# Substitutions in a nanobody designed against a Pseudomonas protein kinase domain-containing protein

Target, a Pseudomonas protein kinase domain-containing protein (possibly a single domain of it): MKLVEIPTITHGVAQKALIECDRQNRTLTMLLEKGSRKTYVANDLYECLGLLRADFPETKFLCKGSKLNVHPSRMSSQMSAGIVAYELILGVPSEPDDVVNIFDFEDVDITNDIKQQRDFYIRWLDSLNRQQD

Starting nanobody, numbered sequentially like the target: QVQLVESGGGSAQPGGSLRLSCAVSGSGIDPLIMGWFRQAPGKQRELVARIILESGSTNYADSVKGRFTISRDNGWNTVYLQSNSLKPEDSAVYYCNVIIHDFLLLRTLTYWGQGTQVTVSS

The two are predicted to dock like this:
């Protein structure tokens, strides 16, 4: 269990989300007001963060895992529980300098919709090593 | 160390069939995209077929659509090209192409096979 803080913006007001991270069980637990808690379970923590963000559509979660072009590989999902991911550029093979932790700060291209992130990842795959017709 | 194993090439009569396979292996790798390019004498290498392993999405050259089918195994490390209704124009060296993510190197890398001759008699 590890506690992480994610900066948030809700209706222009800066706050923090307090989240308990459990790599073994692949859960994120958001600590809510008045001692209330909600737990999200998925195949990895990147997906857990997607489920969490979907519950708070008016809140921006300012972390790399919420950025449109950030996605783990299948191996990083298995070996890091999705904590290690890649910041992707269409047409560009990934490199070590593109590696990010999904909880690191980010405020550009933030989305609450993980499907947009998955769609970007598929577009990135499709963009690699294409030959002309 | 990444290894590619190609098989299934050879000779065919017009209208015949061949099945190509390409398998990739290695420690700490995640195959992303696999497929074939081909090169006939005096021509540029051209895409034949490729598949995005995670989504199953495929691309085919117009010249092979409806005749060739690319497929993947359940483990996403072997692909097959079922090549039906072969024509003399399909004669070429077929190169397996694999794009992987290497988790040890933290890189997306491209590998090419040694090539497999396909010859369709005229």
């Amino acid at each position: 269990m590890k506690l992480v803080e994610i900066p948030t913006i809700t209706h222009g007001v800066a706050q923090k989300a307090l989240i308990e991270c459990d790599r073994q069980n692949r859960t994120l637990t958001m600590l809510l007001e008045k001692g209330s808690r909600k737990t999200y379970v998925a195949n990895d923590l990147y997906e857990c963060l997607g489920l969490l963000r979907a519950d708070f559509p008016e809140t921006k979660f300012l972390c790399k895992g919420s950025k449109l072009n950030v996605h783990p590989s299948r191996m990083s999902s298995q070996m890091s529980a999705g904590i290690v991911a890649y910041e992707l550029i269409l047409g560009v093979p990934s490199e070590p300098d593109d590696v990010v932790n999904i909880f690191d700060f980010e405020d550009v291209d933030i989305t609450n919709d993980i499907k947009q992130q998955r769609d970007f990842y598929i577009r990135w795959l499709d963009s690699l090593n294409r030959q002309q017709d | 160390q990444v290894q590619l194993v190609e098989s299934g090439g050879g000779s065919a009569q017009p209208g015949g069939s061949l099945r190509l396979s390409c398998a990739v292996s290695g420690s700490g790798i995640d195959p992303l995209i696999m497929g074939w390019f081909r090169q006939a004498p005096g021509k540029q290498r051209e895409l034949v077929a490729r598949i995005i392993l995670e989504s199953g999405s495929t691309n085919y050259a117009d010249s092979v659509k409806g005749r060739f089918t690319i497929s993947r195994d359940n483990g996403w490390n072997t692909v097959y090209l079922q090549s039906n209704s072969l024509k003399p124009e399909d004669s070429a060296v077929y190169y397996c192409n694999v794009i992987i993510h290497d988790f040890l190197l933290l890189r997306t890398l491209t590998y090419w096979g040694q090539g497999t001759q396909v010859t369709v008699s005229s």

All structures and all effects of sequence changes are inferred from computational prediction, not measured.

## F103Y/L104F/L106K

F103Y/L104F/L106K, all in CDR3, is predicted to improve binding on the starting design and becomes the reference, the design on which subsequent variants are built. Y103 keeps phenylalanine's packing against helical target residues M75, S76 and M79. Where leucine made no steady contact, F104 reaches target M79, whose flexible sulfur-containing side chain suits aromatic partners. K106 retains target P96 and V99 and adds Y86. The added packing may explain the gain, though no substitution is isolated.

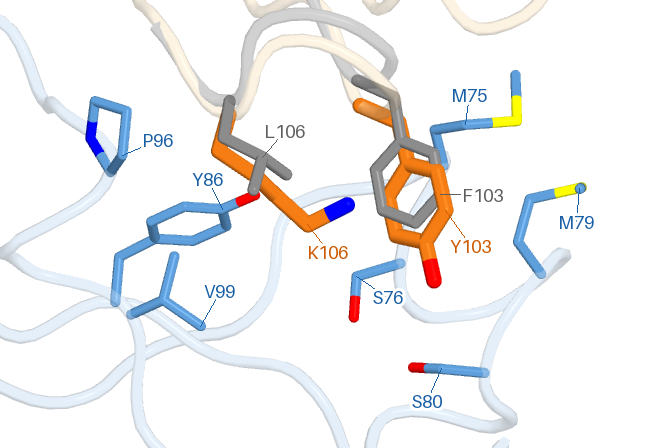
L106K and F103Y near target M75, S76, M79, Y86, P96 and V99, with old side chains gray, new ones orange and target residues blue. The close-ups each come from a single predicted structure, whose polar contacts are dashed; the description keeps to bonds found in a majority of the models.

## G28L/D30L/I52P

With G28L/D30L/I52P, predicted binding suffers greatly, and the complex cannot be modelled with confidence. In the reference, G28 in CDR1 grazes target M75, D30 hydrogen-bonds to the backbone of target R74, and I52 in CDR2 packs against target L125 and D126. Leucine cannot reproduce the aspartate's hydrogen bond, and proline may distort CDR2.

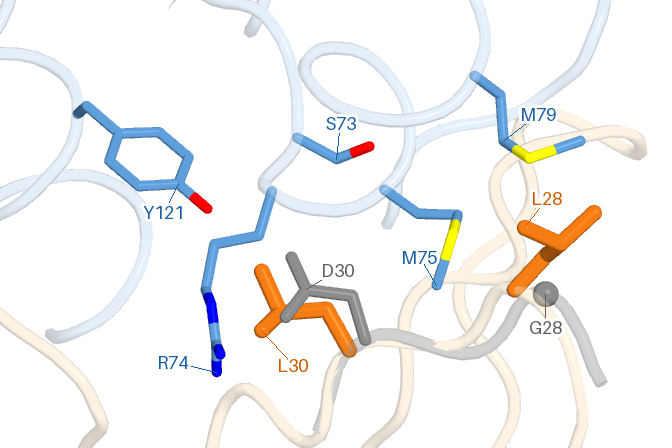
D30L and G28L, superimposed on the reference pose, near target S73, R74, M75 and M79.

## L53I/K106P

Introducing L53I/K106P gives a stronger predicted binder, which becomes the reference. Neither residue at CDR2 position 53 steadily touches the target. P106 keeps target P96 and V99 but gives up Y86, while binder H101 loses its packing on target S73 and its hydrogen bond to Y86. These contacts do not explain the gain; proline may help by stiffening CDR3.

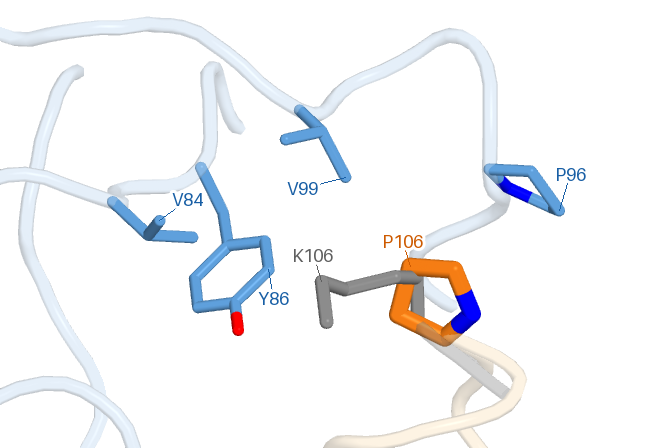
K106P near target V84, Y86, P96 and V99.

## R50K/H101M/Y103L

R50K/H101M/Y103L is probably a far worse binder, with no reliable modelled placement. It alters three contacting residues: R50 in CDR2, which forms a salt bridge with target D126; H101, which rests on target Y86; and Y103. Lysine keeps the charge but offers fewer hydrogen bonds, and both CDR3 substitutions remove rings. Any could be responsible.

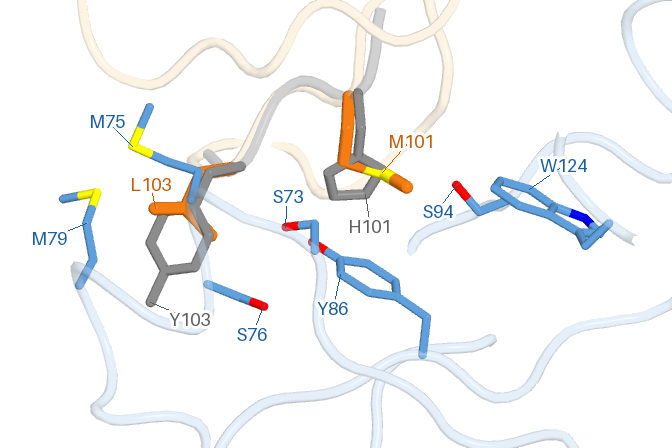
Y103L and H101M near target S73, M75, S76, M79 and Y86.

## I33E/Y103Q/P106N

Evaluation of I33E/Y103Q/P106N predicts a large loss of binding and yields no dependable complex. In the reference, I33 in CDR1 packs against target N129, Y103 against M75, S76 and M79, and P106 against P96 and V99. Polar or charged replacements plausibly suit these mostly nonpolar contacts poorly.

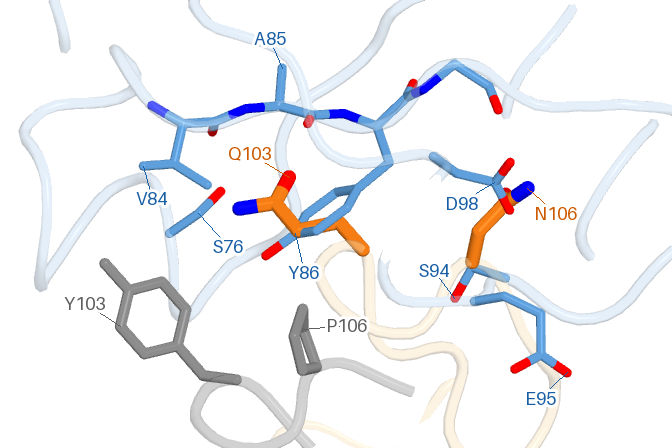
Y103Q and P106N, superimposed on the reference pose, near target S76, V84, Y86 and E95.

## I33S/L109S

For I33S/L109S, the computed verdict is a large loss. S33 trades packing on target N129 for a hydrogen bond, and CDR3 position 109 has no steady contact before or after. Binder R50 loses its salt bridge to target D126, and binder T108 loses a hydrogen bond to the backbone of target S94. The new bond apparently cannot compensate.

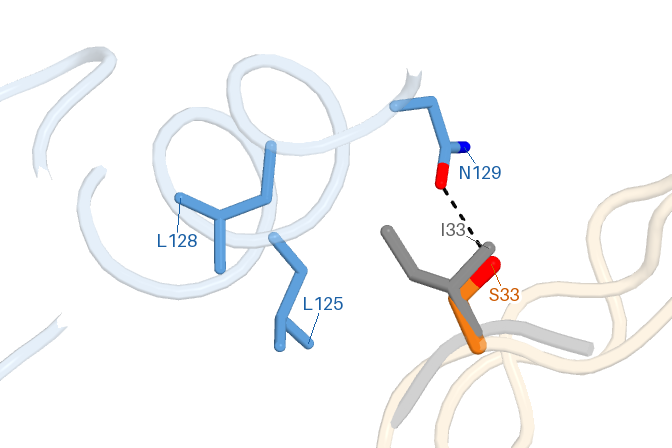
I33S near target L125, L128 and N129.

## H101M/R107N

With H101M/R107N, predicted binding suffers. M101 keeps target Y86 and adds S73, S94 and W124. However, N107 only skims the target loop where arginine packed on P96 and formed a salt bridge with E95, and the bridge from binder R50 to target D126 also disappears. The lost charge pairs may outweigh the broader packing.

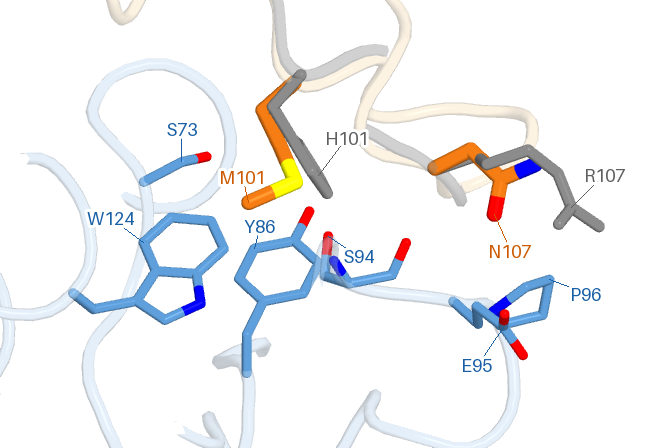
H101M and R107N near target S73, Y86, S94, E95, P96 and W124.

## I33M/T108P

Introducing I33M/T108P gives a far weaker predicted binder that cannot be confidently positioned. In the reference, T108 in CDR3 packs on target P93 and S94 and hydrogen-bonds to S94 through both backbone and side chain. Proline has neither a hydroxyl nor a backbone NH, so it probably disrupts this network. Methionine may also disturb the packing of position 33 against target N129.

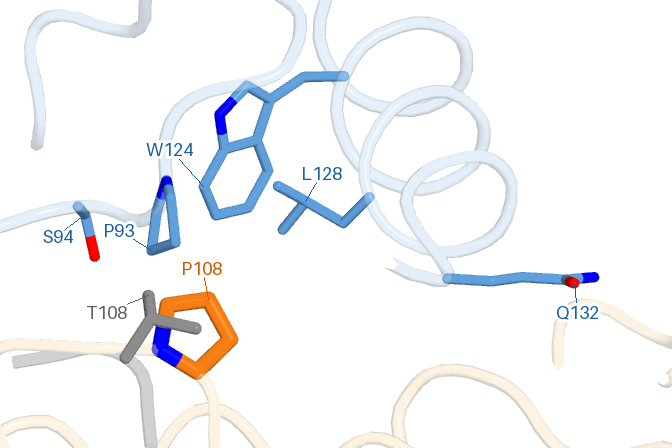
T108P near target P93, S94, W124 and L128.

## I33Q/Y103E

I33Q/Y103E is probably a much worse binder, and its modelled position is unreliable. Glutamine replaces the nonpolar side chain beside target N129, and glutamate replaces the ring against target M75, S76 and M79. Burying a charge between methionines is likely to be costly, although the two effects cannot be separated.

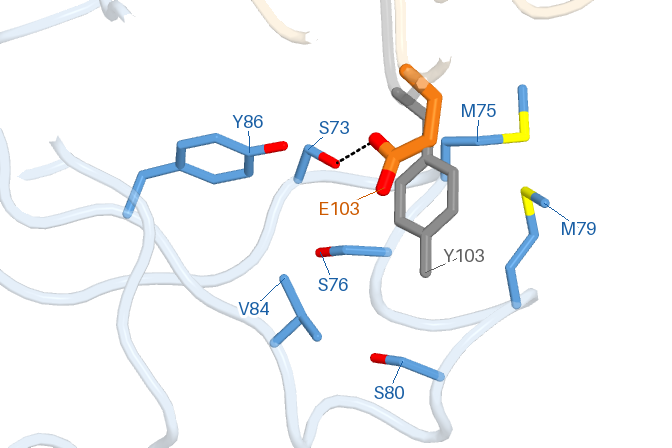
Y103E near target M75, S76, M79 and Y86.

## D30I/I99P/T110I

Evaluation of D30I/I99P/T110I predicts severely impaired binding, without a trustworthy complex. Isoleucine cannot make the side-chain hydrogen bond from D30 to target R74. Proline replaces I99, which packs on target L128, and may deform the base of CDR3. T110, at the other end of that loop, only brushes target Q132.

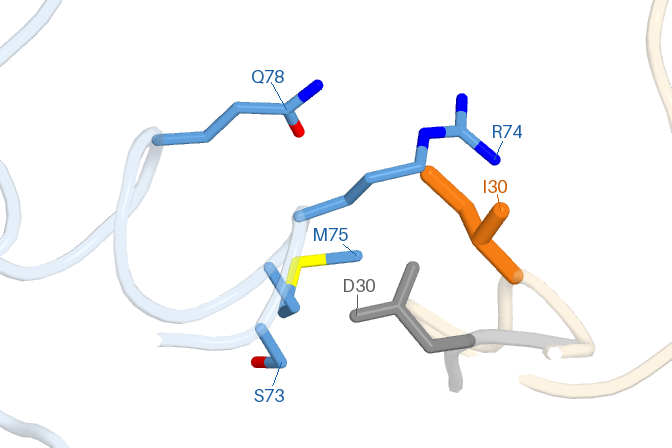
D30I, superimposed on the reference pose, near target S73, R74, M75 and Q78.

## I29L/L32F

For I29L/L32F, both in CDR1, the computed verdict is a large loss, with no convincing placement. I29 scarcely reaches target M75, whereas L32 sits against helical target residues W124 and L125. Phenylalanine may be too bulky there, or the altered branching at position 29 may reshape the loop.

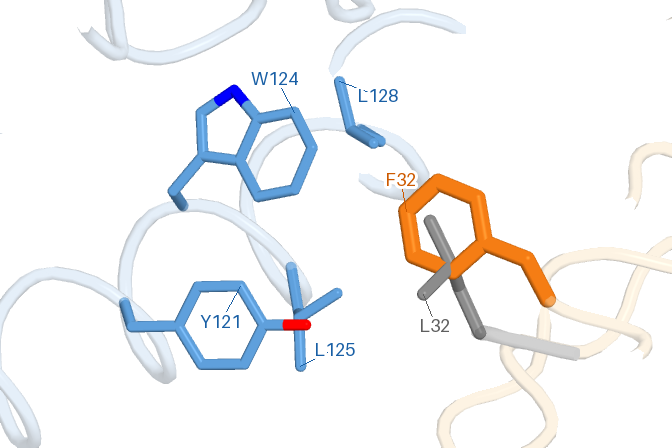
L32F near target Y121, W124, L125 and L128.

## G28N/Y103F

With G28N/Y103F, predicted binding suffers greatly. N28 only grazes target M75 and M79, and F103 packs on the same target residues as tyrosine. The contacts do not explain the drop; losing glycine's backbone freedom and losing the tyrosine hydroxyl are both possible causes.

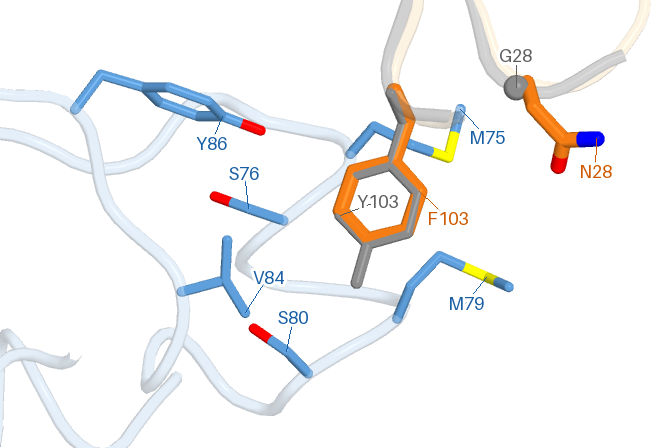
Y103F and G28N near target M75, S76, M79 and Y86.

## G28W/P106A

Introducing G28W/P106A leaves predicted binding about level with the reference, which is retained. W28 packs on target M79 while binder F104 loses that contact, so one aromatic residue seems to replace another. The smaller A106 keeps target P96 but loses V99. Gains and losses may cancel, and glycine is evidently not essential at position 28.

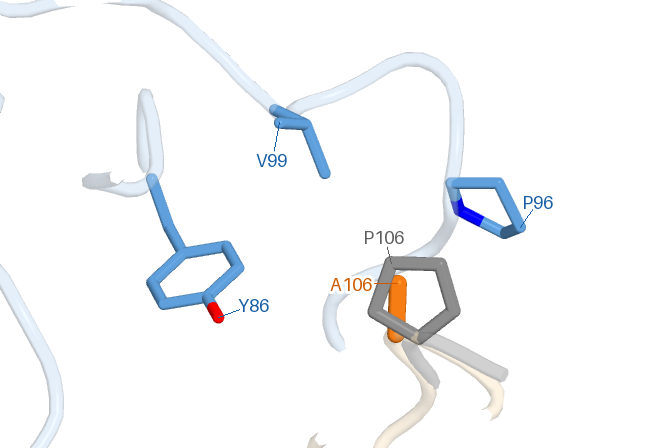
P106A near target Y86, P96 and V99.

## I29H/F104V/T110Y

I29H/F104V/T110Y is probably a far worse binder. Y110 gains packing on target P93 and a hydrogen bond to the backbone of target L128, but the short V104 no longer reaches target M79. H29 stays marginal to target M75. Since the preceding variant tolerates losing the F104 contact when W28 covers M79, leaving that methionine less covered may matter, as may a polar residue at position 29.

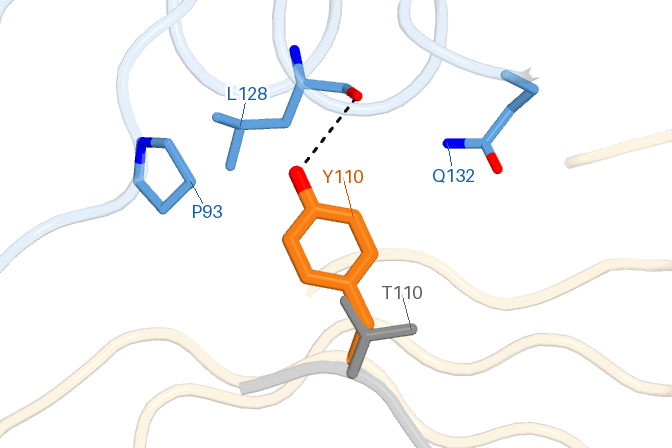
T110Y near target P93, L128 and Q132.

## I33L/T108I

Evaluation of I33L/T108I predicts a large loss of binding. L33 adds packing on target L128, which binder I99 loses. I108 adds target W124 but forfeits all of threonine's hydrogen bonds to target S94, and binder R50 loses its salt bridge. Extra nonpolar contact appears a poor substitute for these polar interactions.

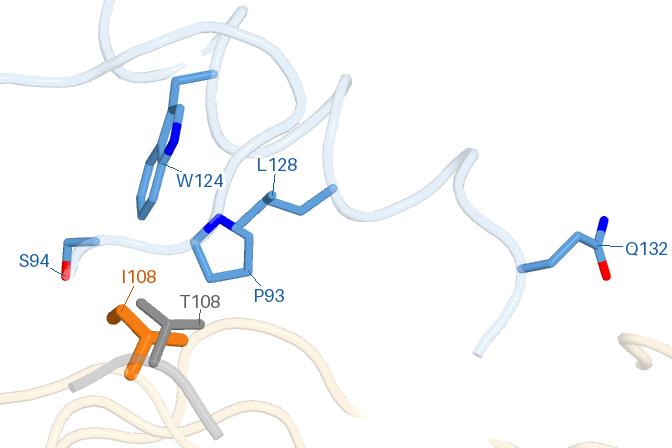
T108I near target P93, S94, W124 and L128.

## S55G/Y103F

For S55G/Y103F, the computed verdict is a loss. G55 in CDR2 gives up serine's light contact with target I122. F103 retains target M75, S76 and M79, but binder F104 slips off M79. Reduced packing or a more flexible CDR2 could account for the result.

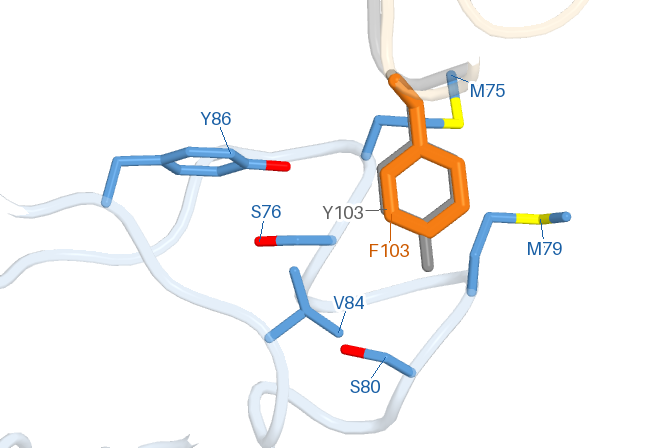
Y103F near target M75, S76, M79 and V84.

## G28S/Y103F

With G28S/Y103F, predicted binding suffers. S28, like glycine, scarcely meets target M75. F103 adds target V84, while binder I99 loses target L128. All three variants that restore F103 fare worse, which suggests a preference for tyrosine, although each carries a second substitution and no hydrogen bond from the hydroxyl is evident.

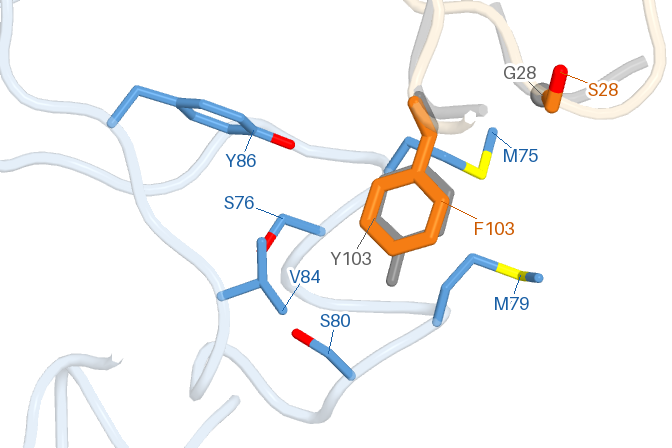
Y103F and G28S near target M75, S76, M79 and V84.

## P31I/I33V

Introducing P31I/I33V, both in CDR1, gives a stronger predicted binder, which becomes the reference. Whereas P31 made no steady contact in the previous reference, I31 forms a backbone hydrogen bond with target R74; binder D30 loses its bond to that residue's backbone. V33 withdraws from target N129 and just brushes L125. Binder R50 exchanges packing on N129 for hydrogen bonds to the backbones of target D126 and L128. The smaller valine may give R50 room, but neither substitution is tested alone.

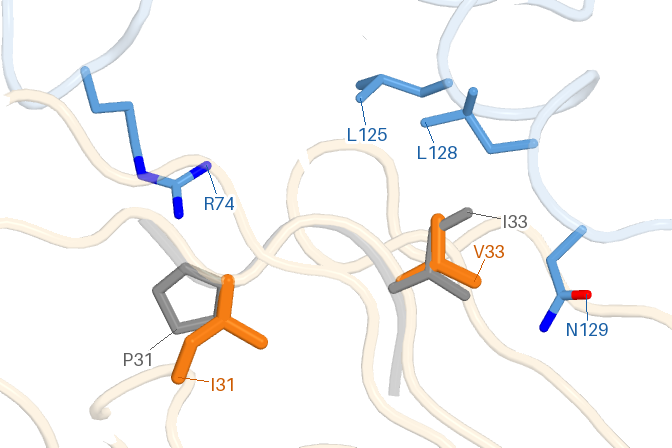
I33V and P31I near target R74, L125, L128 and N129.

## Resulting design

The best design overall carries P31I/I33V/L53I/F103Y/L104F/L106P. It is predicted to bind far better than the starting nanobody, and its interface is modelled with confidence.

Final sequence: QVQLVESGGGSAQPGGSLRLSCAVSGSGIDILVMGWFRQAPGKQRELVARIIIESGSTNYADSVKGRFTISRDNGWNTVYLQSNSLKPEDSAVYYCNVIIHDYFLPRTLTYWGQGTQVTVSS

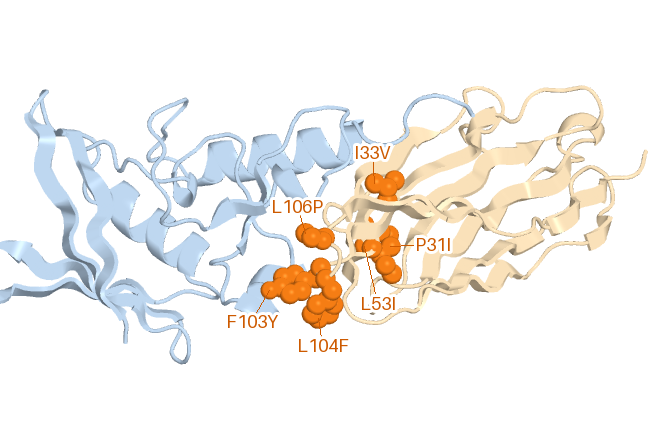
The final complex, with the target pale blue, the binder pale orange and side chains that differ from the start shown as orange spheres.

## What this target wants from a binder

The predictions favor nonpolar packing flanked by specific polar contacts, although every variant combines substitutions and single-position preferences remain inferences.

In CDR3, they favor aromatic residues over target M75 and M79, with tyrosine at binder position 103 and phenylalanine at 104. Binder H101 rests on target Y86, a compact P106 meets target P96 and V99, and R107 lies on P96 beside the acidic E95. Position 108 appears to need threonine's hydrogen bonds to target S94.

Around target W124, L125 and L128, the predictions favor aliphatic side chains at binder positions 32, 52 and 99, with valine nearby at 33. Binder N97 hydrogen-bonds to target N129. Charges are complementary in the final model: binder R50 pairs with target D126, D30 with target R74, and E54 with target R74 and R118. The backbone of binder I31 and framework residue W76 also engage R74.

The predictions disfavor variants with polar or charged residues at position 33, non-aromatic residues at 103, nonpolar replacements for D30 or T108, greater bulk at 32, or proline at 52, 99 or 108. Added packing does not rescue any variant that also loses the R50 salt bridge.